# Editing a minibinder against a mycobacterial DUF1942 protein

The target was a DUF1942 domain-containing protein from Mycobacteriaceae: MKIAIKTATAAVAAAGFAALGIACPTASASGGYPHIQKFGTPEDLVDGAGSIVQTWTVRDLRPSTDAIGWPVHGQLWQADATVKATRGTVTPIVSDMNARAANGQTYQDLALVASPRTVRAATIAQGNQSAGKLYFDVVGPPPDGVVYNAGGRDLLMWVR

The starting design was a 63-residue minibinder with two helices: QLTFEELKDMLEAAEAQFKAMARKLKDYKRDGNGEPAIKNLEKKMRRYKAFMEYLRKKIKKLQ

Here is the predicted structure of the unmutated complex.
């Protein structure tokens, strides 16, 4: 029986999760991801069955005038990011960060071609943090959010 | 114009990223993640490997 299920179920689920998770439009079947917050709000990414927690904060998604030493194809955009090793030793996978436009188009961060101003992706001891910029080559509509996507799943999102 | 120290810092970070991706790849295969997720991560790892080789060459030229 697949009657109107997707619409009715999605509407109920969205309403329920909006009440539980701040600005969470839908709950993932894979354990409550994505976590969706306004820019500037810390968000936890839990790994290692809870033994590893990294806390990302992303803010100030905007066009960039920085000189990054590499050509871009579209318009350069930036955001400010911090990542904290809240539990355990953390090596954040920075290339899992993407900018996202309202039409769903994503722009992977320029971790490979970025300047030394980028958030350092080296291993972080517990209690410490790393801060820097994320850069994006925006070849389509302007992004209005940042998403951490791993394993084909949106895990963390920051929106206006 | 990246300095020698900036290149070394970038190489160290790229090496840490590659190792972290290798651990995630092992987890994805163990946990039964789908082939698209595995192939996407393998592609990132190949790009990081090539980038580390590029950085090593640039560092050697400054030595």
């Amino acid at each position: 029986m697949k009657i109107a299920i997707k619409t009715a179920t999605a509407a109920v689920a969205a309403a329920g999760f909006a009440a539980l998770g701040i600005a969470c439009p839908t709950a993932s079947a894979s354990g409550g991801y994505p976590h969706i917050q306004k820019f500037g709000t810390p968000e936890d990414l839990v790994d290692g069955a809870g033994s590893i927690v990294q806390t990302w904060t992303v803010r100030d998604l905007r066009p960039s005038t920085d000189a990054i030493g590499w050509p871009v194809h579209g318009q350069l955009w930036q955001a400010d990011a911090t990542v904290k090793a809240t539990r355990g030793t953390v090596t954040p996978i920075v290339s899992d960060m993407n900018a996202r436009a309202a039409n769903g188009q994503t722009y992977q961060d320029l971790a490979l071609v970025a300047s030394p101003r980028t958030v350092r992706a080296a291993t972080i001891a517990q209690g410490n943090q790393s801060a820097g910029k994320l850069y994006f080559d925006v070849v389509g509509p302007p992004p209005d959010g940042v998403v951490y996507n791993a394993g084909g799943r949106d895990l963390l999102m920051w929106v206006r | 114009q990246l300095t020698f120290e900036e290149l070394k810092d970038m190489l160290e970070a790229a090496e840490a990223q590659f190792k972290a991706m290798a651990r995630k790849l092992k987890d994805y295969k163990r946990d039964g993640n789908g082939e698209p997720a595995i192939k996407n991560l393998e592609k990132k790892m190949r790009r990081y490997k090539a980038f580390m080789e590029y950085l090593r060459k640039k560092i050697k030229k400054l030595q």

The site consisted mostly of target loops, notably Thr91 to Ile93, Ala111 to Pro116, Val119 to Thr123, and Gly151, along with a short helical stretch from Val94 to Asp96. All structures and binding changes described here came from computation, not laboratory measurement. Each round edited the binder and was compared with the parent sequence, the best design up to that point.

## Round 1: Lys44Asp

Binder Lys44, on helix 2, formed a salt bridge with target Asp96 and a hydrogen bond to the backbone of target Ser95. Reversing its charge was predicted to destabilize the complex. Asp44 only grazed target Ser95 and Gln108, and its carboxylate was probably unwelcome near Asp96.

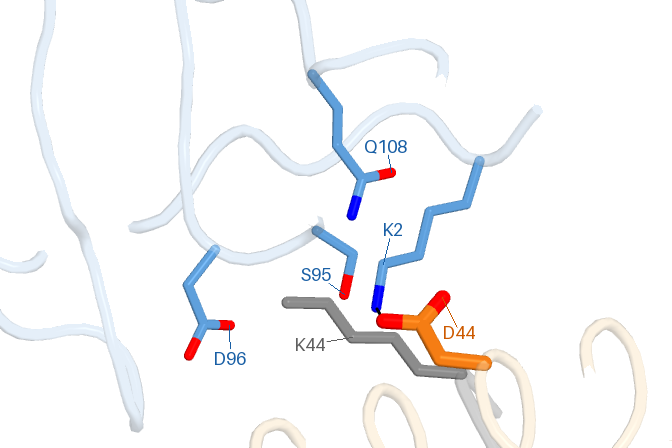
Lys44Asp near target Ser95, Asp96 and Gln108, with the old side chain gray, the new one orange and target residues blue. Here and below, any dashes link polar atoms that lie close in one sampled model; the discussion ignores those that don't recur across predictions.

## Round 2: Arg47Gly

Binder Arg47, on helix 2, only brushed target Leu112. Predicted affinity increased with glycine, and the edit entered the parent sequence. Gly47 had just as little contact, while binder Phe51 gained packing against target Val113 and some packing on target Ile93 and Ser95 was lost. Removing a long side chain may have let the helix settle differently, but the contacts gave no clear explanation.

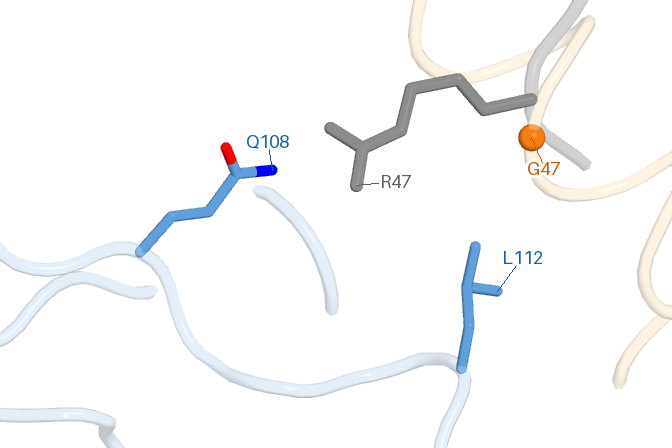
Arg47Gly with target Gln108 and Leu112.

## Round 3: Ala13Glu

On helix 1, binder Ala13 rested against target Arg120 and Ala122. Glutamate was predicted to diminish binding. It kept that packing and formed a salt bridge with Arg120, but binder Leu2 and Met10 lost target Pro116, and binder Phe51 lost target Val113. In this parent sequence, the new charge pair apparently did not repay those losses.

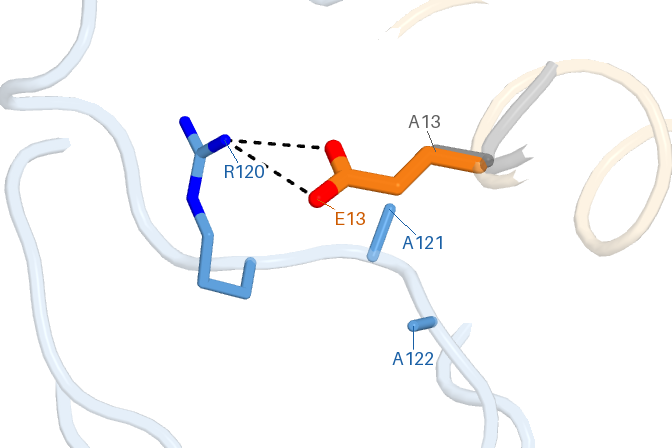
Ala13Glu near target Arg120, Ala121 and Ala122, with the old binder overlaid on the new pose.

## Round 4: Lys44Tyr

Binder Lys44, which engaged target Ser95 and Asp96, was exchanged for tyrosine. The modelled interaction got weaker. Tyr44 packed against target Ile5, Ser95 and Gln108 and hydrogen-bonded to Gln108, while lysine's polar bonds disappeared. A bulky ring may fit this polar patch poorly, even when it finds new partners.

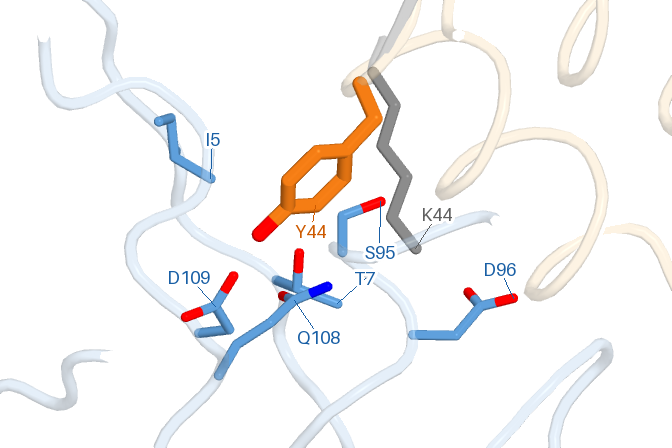
Lys44Tyr among target Ile5, Ser95, Asp96 and Gln108.

## Round 5: Glu6Phe

Binder Glu6, early in helix 1, had only a glancing contact with target Pro116. With phenylalanine there, predicted affinity decreased. The ring lay against target Ser115, Pro116 and Arg120, but binder Met10 lost Ser115 and Pro116, and binder Leu2 also lost Pro116. Phe6 seems to have displaced its neighbors from a surface they already covered.

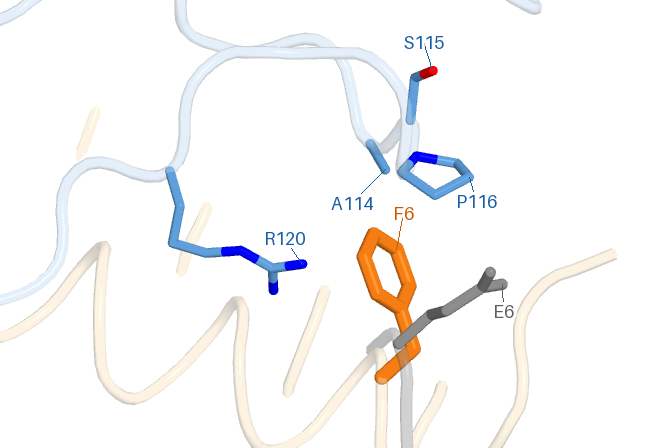
Glu6Phe beside target Ser115, Pro116 and Arg120.

## Round 6: Glu6Gln, Met10Phe, Ala13Glu and Lys24Arg

These edits all lay on helix 1. Binder Glu6 skimmed target Pro116, Met10 covered target Ala114 to Pro116 and Arg120, and Ala13 touched target Arg120 and Ala122. Binder Lys24 paired with target Asp47 and packed on target Ile93.

Together, the edits were predicted to stabilize the complex, and all were carried forward. Gln6 remained peripheral, and Phe10 packed on target Ala114 and Ser115. Glu13 formed a salt bridge with target Arg120 and added packing on Ala121. Arg24 switched to a salt bridge with target Asp96 and a hydrogen bond to target Tyr148, a combination suited to arginine's broad guanidinium group. No single edit could be credited, particularly as Ala13Glu had been unfavorable alone.

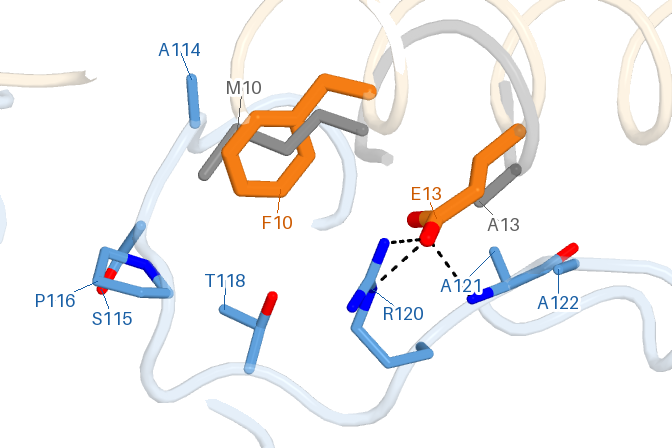
Met10Phe and Ala13Glu along target Ala114 to Pro116 and Arg120 to Ala122.

## Round 7: Met21Phe

Binder Met21, on helix 1, packed against target Ile93. Phenylalanine was predicted to diminish binding. It still touched Ile93, as binder Gln17 now did, but binder Ala20 lost that contact and Gln17 lost its hydrogen bond to the backbone of target Val94. The rigid ring probably disturbed a fit that flexible methionine allowed.

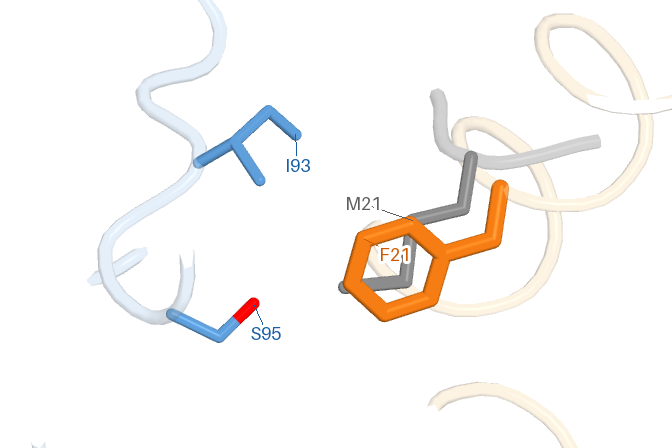
Met21Phe next to target Ile93 and Ser95.

## Round 8: Lys44Gly

This edit removed the side chain that linked binder position 44 to target Ser95 and Asp96. Predicted affinity was essentially unchanged, and the parent sequence kept lysine. Gly44 made no lasting contact, so lysine's bonds appeared dispensable here, perhaps because binder Arg24 now also paired with Asp96. The earlier aspartate and tyrosine may therefore have brought penalties of their own.

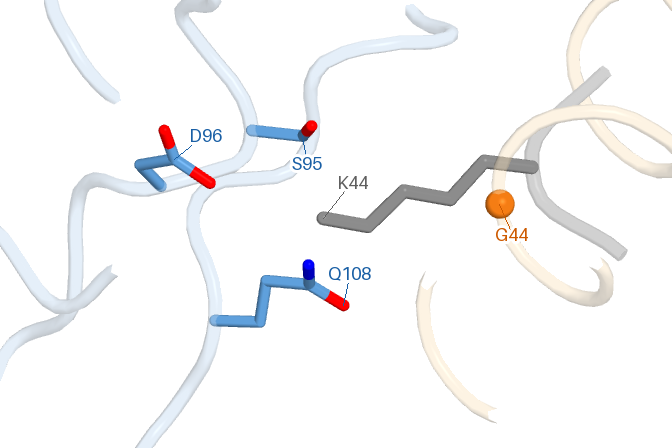
Lys44Gly near target Ser95, Asp96 and Gln108.

## Round 9: Phe10Met, Glu13Trp, Tyr28Glu and Lys44Tyr

Binder Phe10 lay on target Ala114 and Ser115, and Glu13 on target Arg120 to Ala122. Binder Tyr28, on helix 1, packed on target Gly151 and hydrogen-bonded to its backbone, while Lys44 engaged target Ser95 and Asp96.

The modelled interaction got much weaker. The binder shifted its pose, with Met10 touching only target Ala114, Trp13 lying on target Ala111 and Arg120, and Glu28 making no stable contact. Tyr44 hydrogen-bonded to target Ser95 and Asp96. Disturbing several parts of the interface at once probably caused the drop, though the individual effects could not be separated.

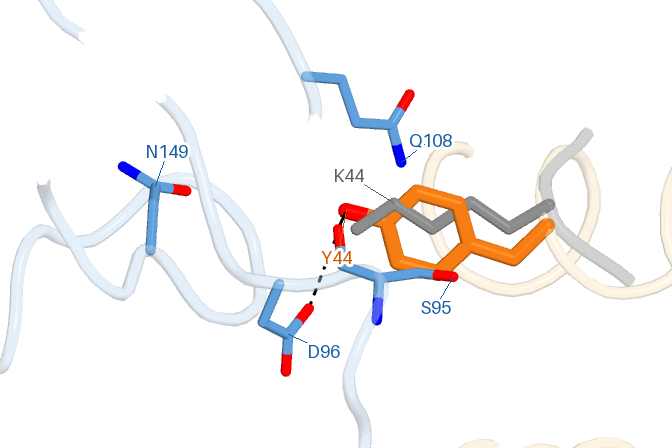
Lys44Tyr with target Ser95, Asp96, Gln108 and Asn149.

## Round 10: Lys44Arg

Arginine replaced binder Lys44 opposite target Ser95 and Asp96. The complex was predicted to be about as stable as before, and the edit was not kept. Arg44 preserved the salt bridge and backbone hydrogen bond and added a further bond to Ser95. As with glycine, polar bonding at this position seemed to matter little.

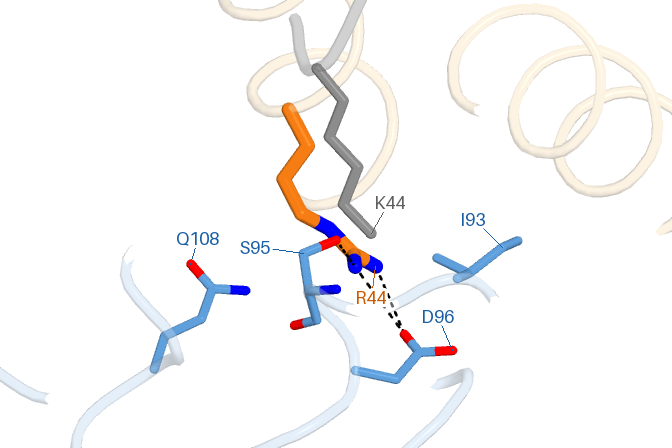
Lys44Arg facing target Ser95 and Asp96.

## Round 11: Glu13Gln

Binder Glu13 packed along target Arg120 to Ala122 and formed a salt bridge with Arg120. Its neutral counterpart left predicted binding about level, so glutamate stayed. Gln13 retained the packing and hydrogen-bonded to the backbone of target Ala121, while binder Glu12 took over the pairing with Arg120. The charge at position 13 thus looked replaceable.

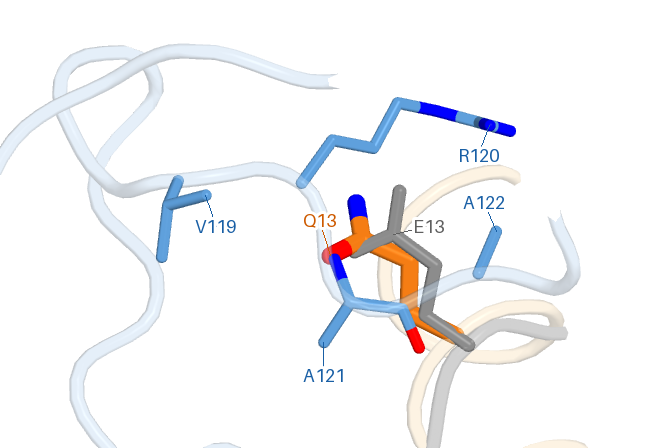
Glu13Gln against target Arg120, Ala121 and Ala122.

## Round 12: Tyr28Leu

Binder Tyr28 both packed against target Gly151 and hydrogen-bonded to its backbone. Predicted affinity decreased with leucine, which made no persistent target contact. Glycine leaves its backbone exposed to a flat ring and a hydroxyl group, and leucine probably lacked both the reach and the chemistry to use it.

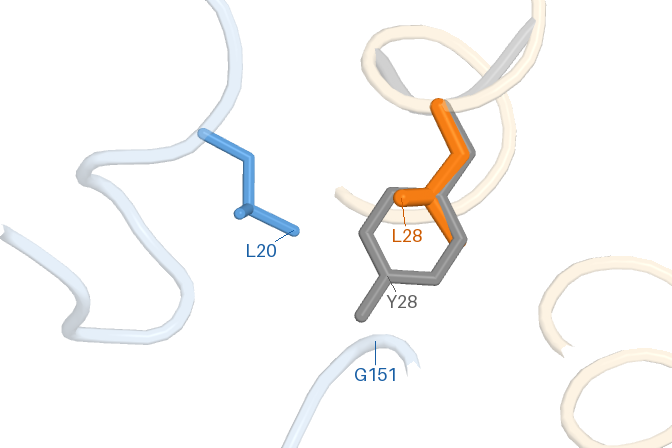
Tyr28Leu near target Leu20 and Gly151, with the old binder overlaid on the new pose.

## Round 13: Phe51Lys

Binder Phe51, on helix 2, packed against target Leu112 and Ala114. Lysine was predicted to boost binding and joined the parent sequence. Lys51 still packed on Leu112 and added a hydrogen bond to the backbone of target Ala111, while binder Phe10 gained target Pro116. Lysine likely suited this loop because its carbon chain can cover a nonpolar side chain while its amine reaches a backbone carbonyl.

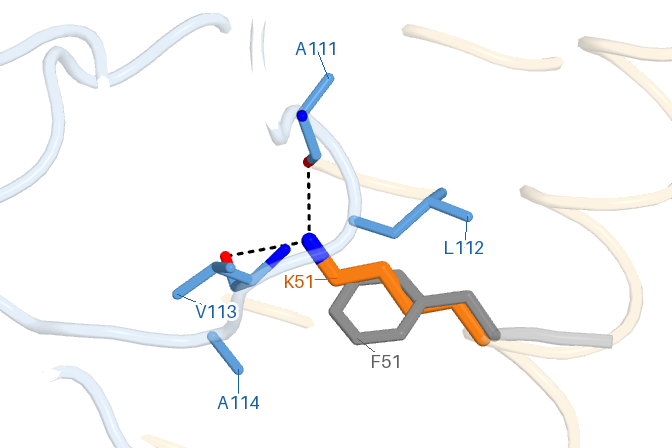
Phe51Lys beside target Ala111, Leu112 and Ala114.

## Round 14: Leu2Ile, Glu13Leu, Gly47Pro and Lys51Arg

Binder Leu2, in the N-terminal loop, touched target Ala114, and Glu13 made polar bonds to target Arg120 and Ala121. Binder Gly47 grazed target Leu112, while Lys51 engaged target Ala111 and Leu112.

The combination was predicted to destabilize the complex severely. Ile2 lost contact, Leu13 and Arg51 kept packing but no polar bonds, and binder Phe10 lost target Pro116 and Arg120. Pro47 still grazed Leu112 but may have distorted helix 2, since proline lacks the backbone NH that a helix uses. Any of these changes could have contributed.

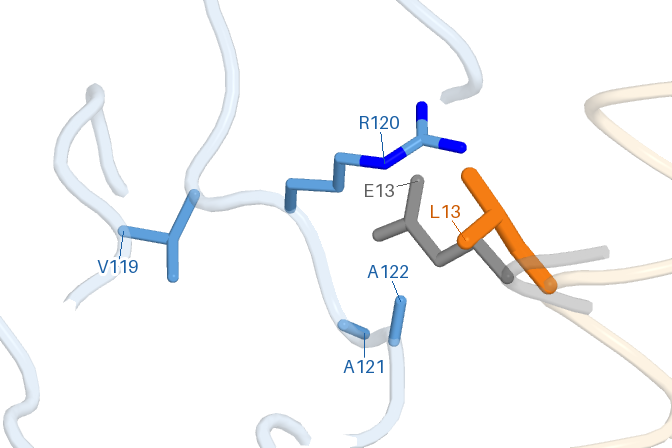
Glu13Leu near target Arg120, Ala121 and Ala122.

## Round 15: Phe10Val

Binder Phe10 now spanned target Ala114, Ser115, Pro116 and Arg120. Valine made the modelled interaction weaker. It reached only Ala114, and binder Glu13 lost its hydrogen bond to the backbone of target Ala121. The short, branched side chain was probably too small to cover this loop.

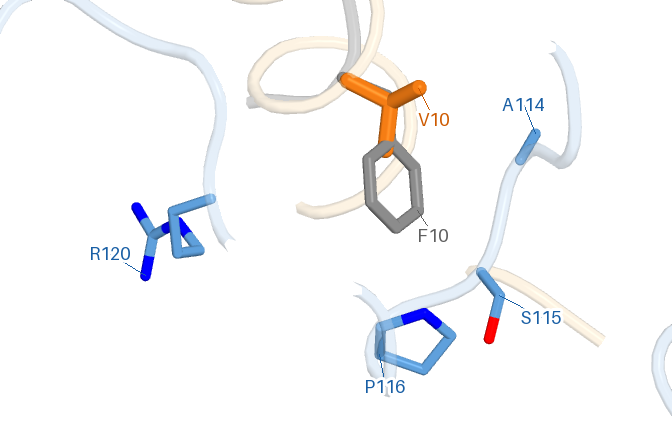
Phe10Val with target Ala114, Ser115, Pro116 and Arg120.

## Round 16: Lys57Arg

Binder Lys57, late in helix 2, had no regular contact with the target. Arginine made no appreciable difference to predicted affinity and was not retained. It also stayed clear of the target, as expected for a conservative edit outside the interface, although binder Tyr48 gained a hydrogen bond to the backbone of target Ala111.

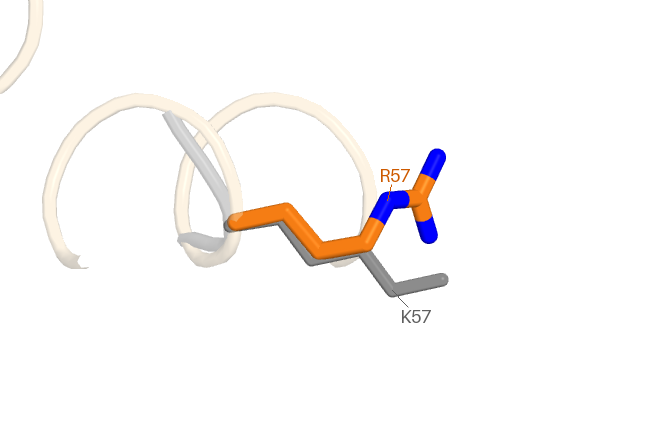
Lys57Arg, with no target residue close enough to be drawn.

## The final design

The best design came from round 13 and carried Glu6Gln, Met10Phe, Ala13Glu, Lys24Arg, Arg47Gly and Phe51Lys. It was predicted to bind far better than the starting design, with a confidently modelled interface.

Its sequence was: QLTFEQLKDFLEEAEAQFKAMARRLKDYKRDGNGEPAIKNLEKKMRGYKAKMEYLRKKIKKLQ

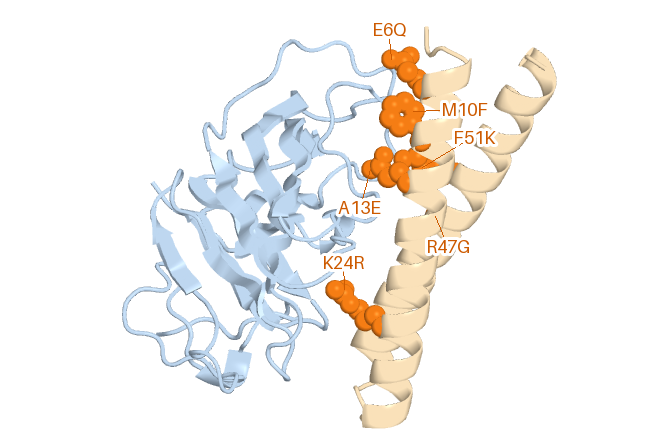
The final complex, with the target pale blue, the binder pale orange and side chains that differ from the start as orange spheres.

## What this target wants from a binder

The predictions favored nonpolar packing combined with hydrogen bonds to exposed target backbone. On binder helix 1, that meant a large hydrophobic residue at position 10 over target Ala114 to Pro116, glutamate or glutamine at 13 alongside Phe10, flexible methionine at 21 against target Ile93, and tyrosine at 28 on target Gly151. Binder Gln17, bonded to the backbone of target Pro92, Val94 and Ala121, and Arg24, bridging target Asp96 and Tyr148, also carried the modelled interface, though neither was tested alone.

On helix 2, the predictions favored glycine over arginine at 47 and lysine at 51, beside target Ala111 and Leu112. Position 44 tolerated lysine, arginine or glycine. The edits to avoid were aspartate or tyrosine at 44, phenylalanine at 6 or 21, valine at 10 and leucine at 28. Added contacts often failed to improve predicted binding, especially when neighboring residues lost theirs.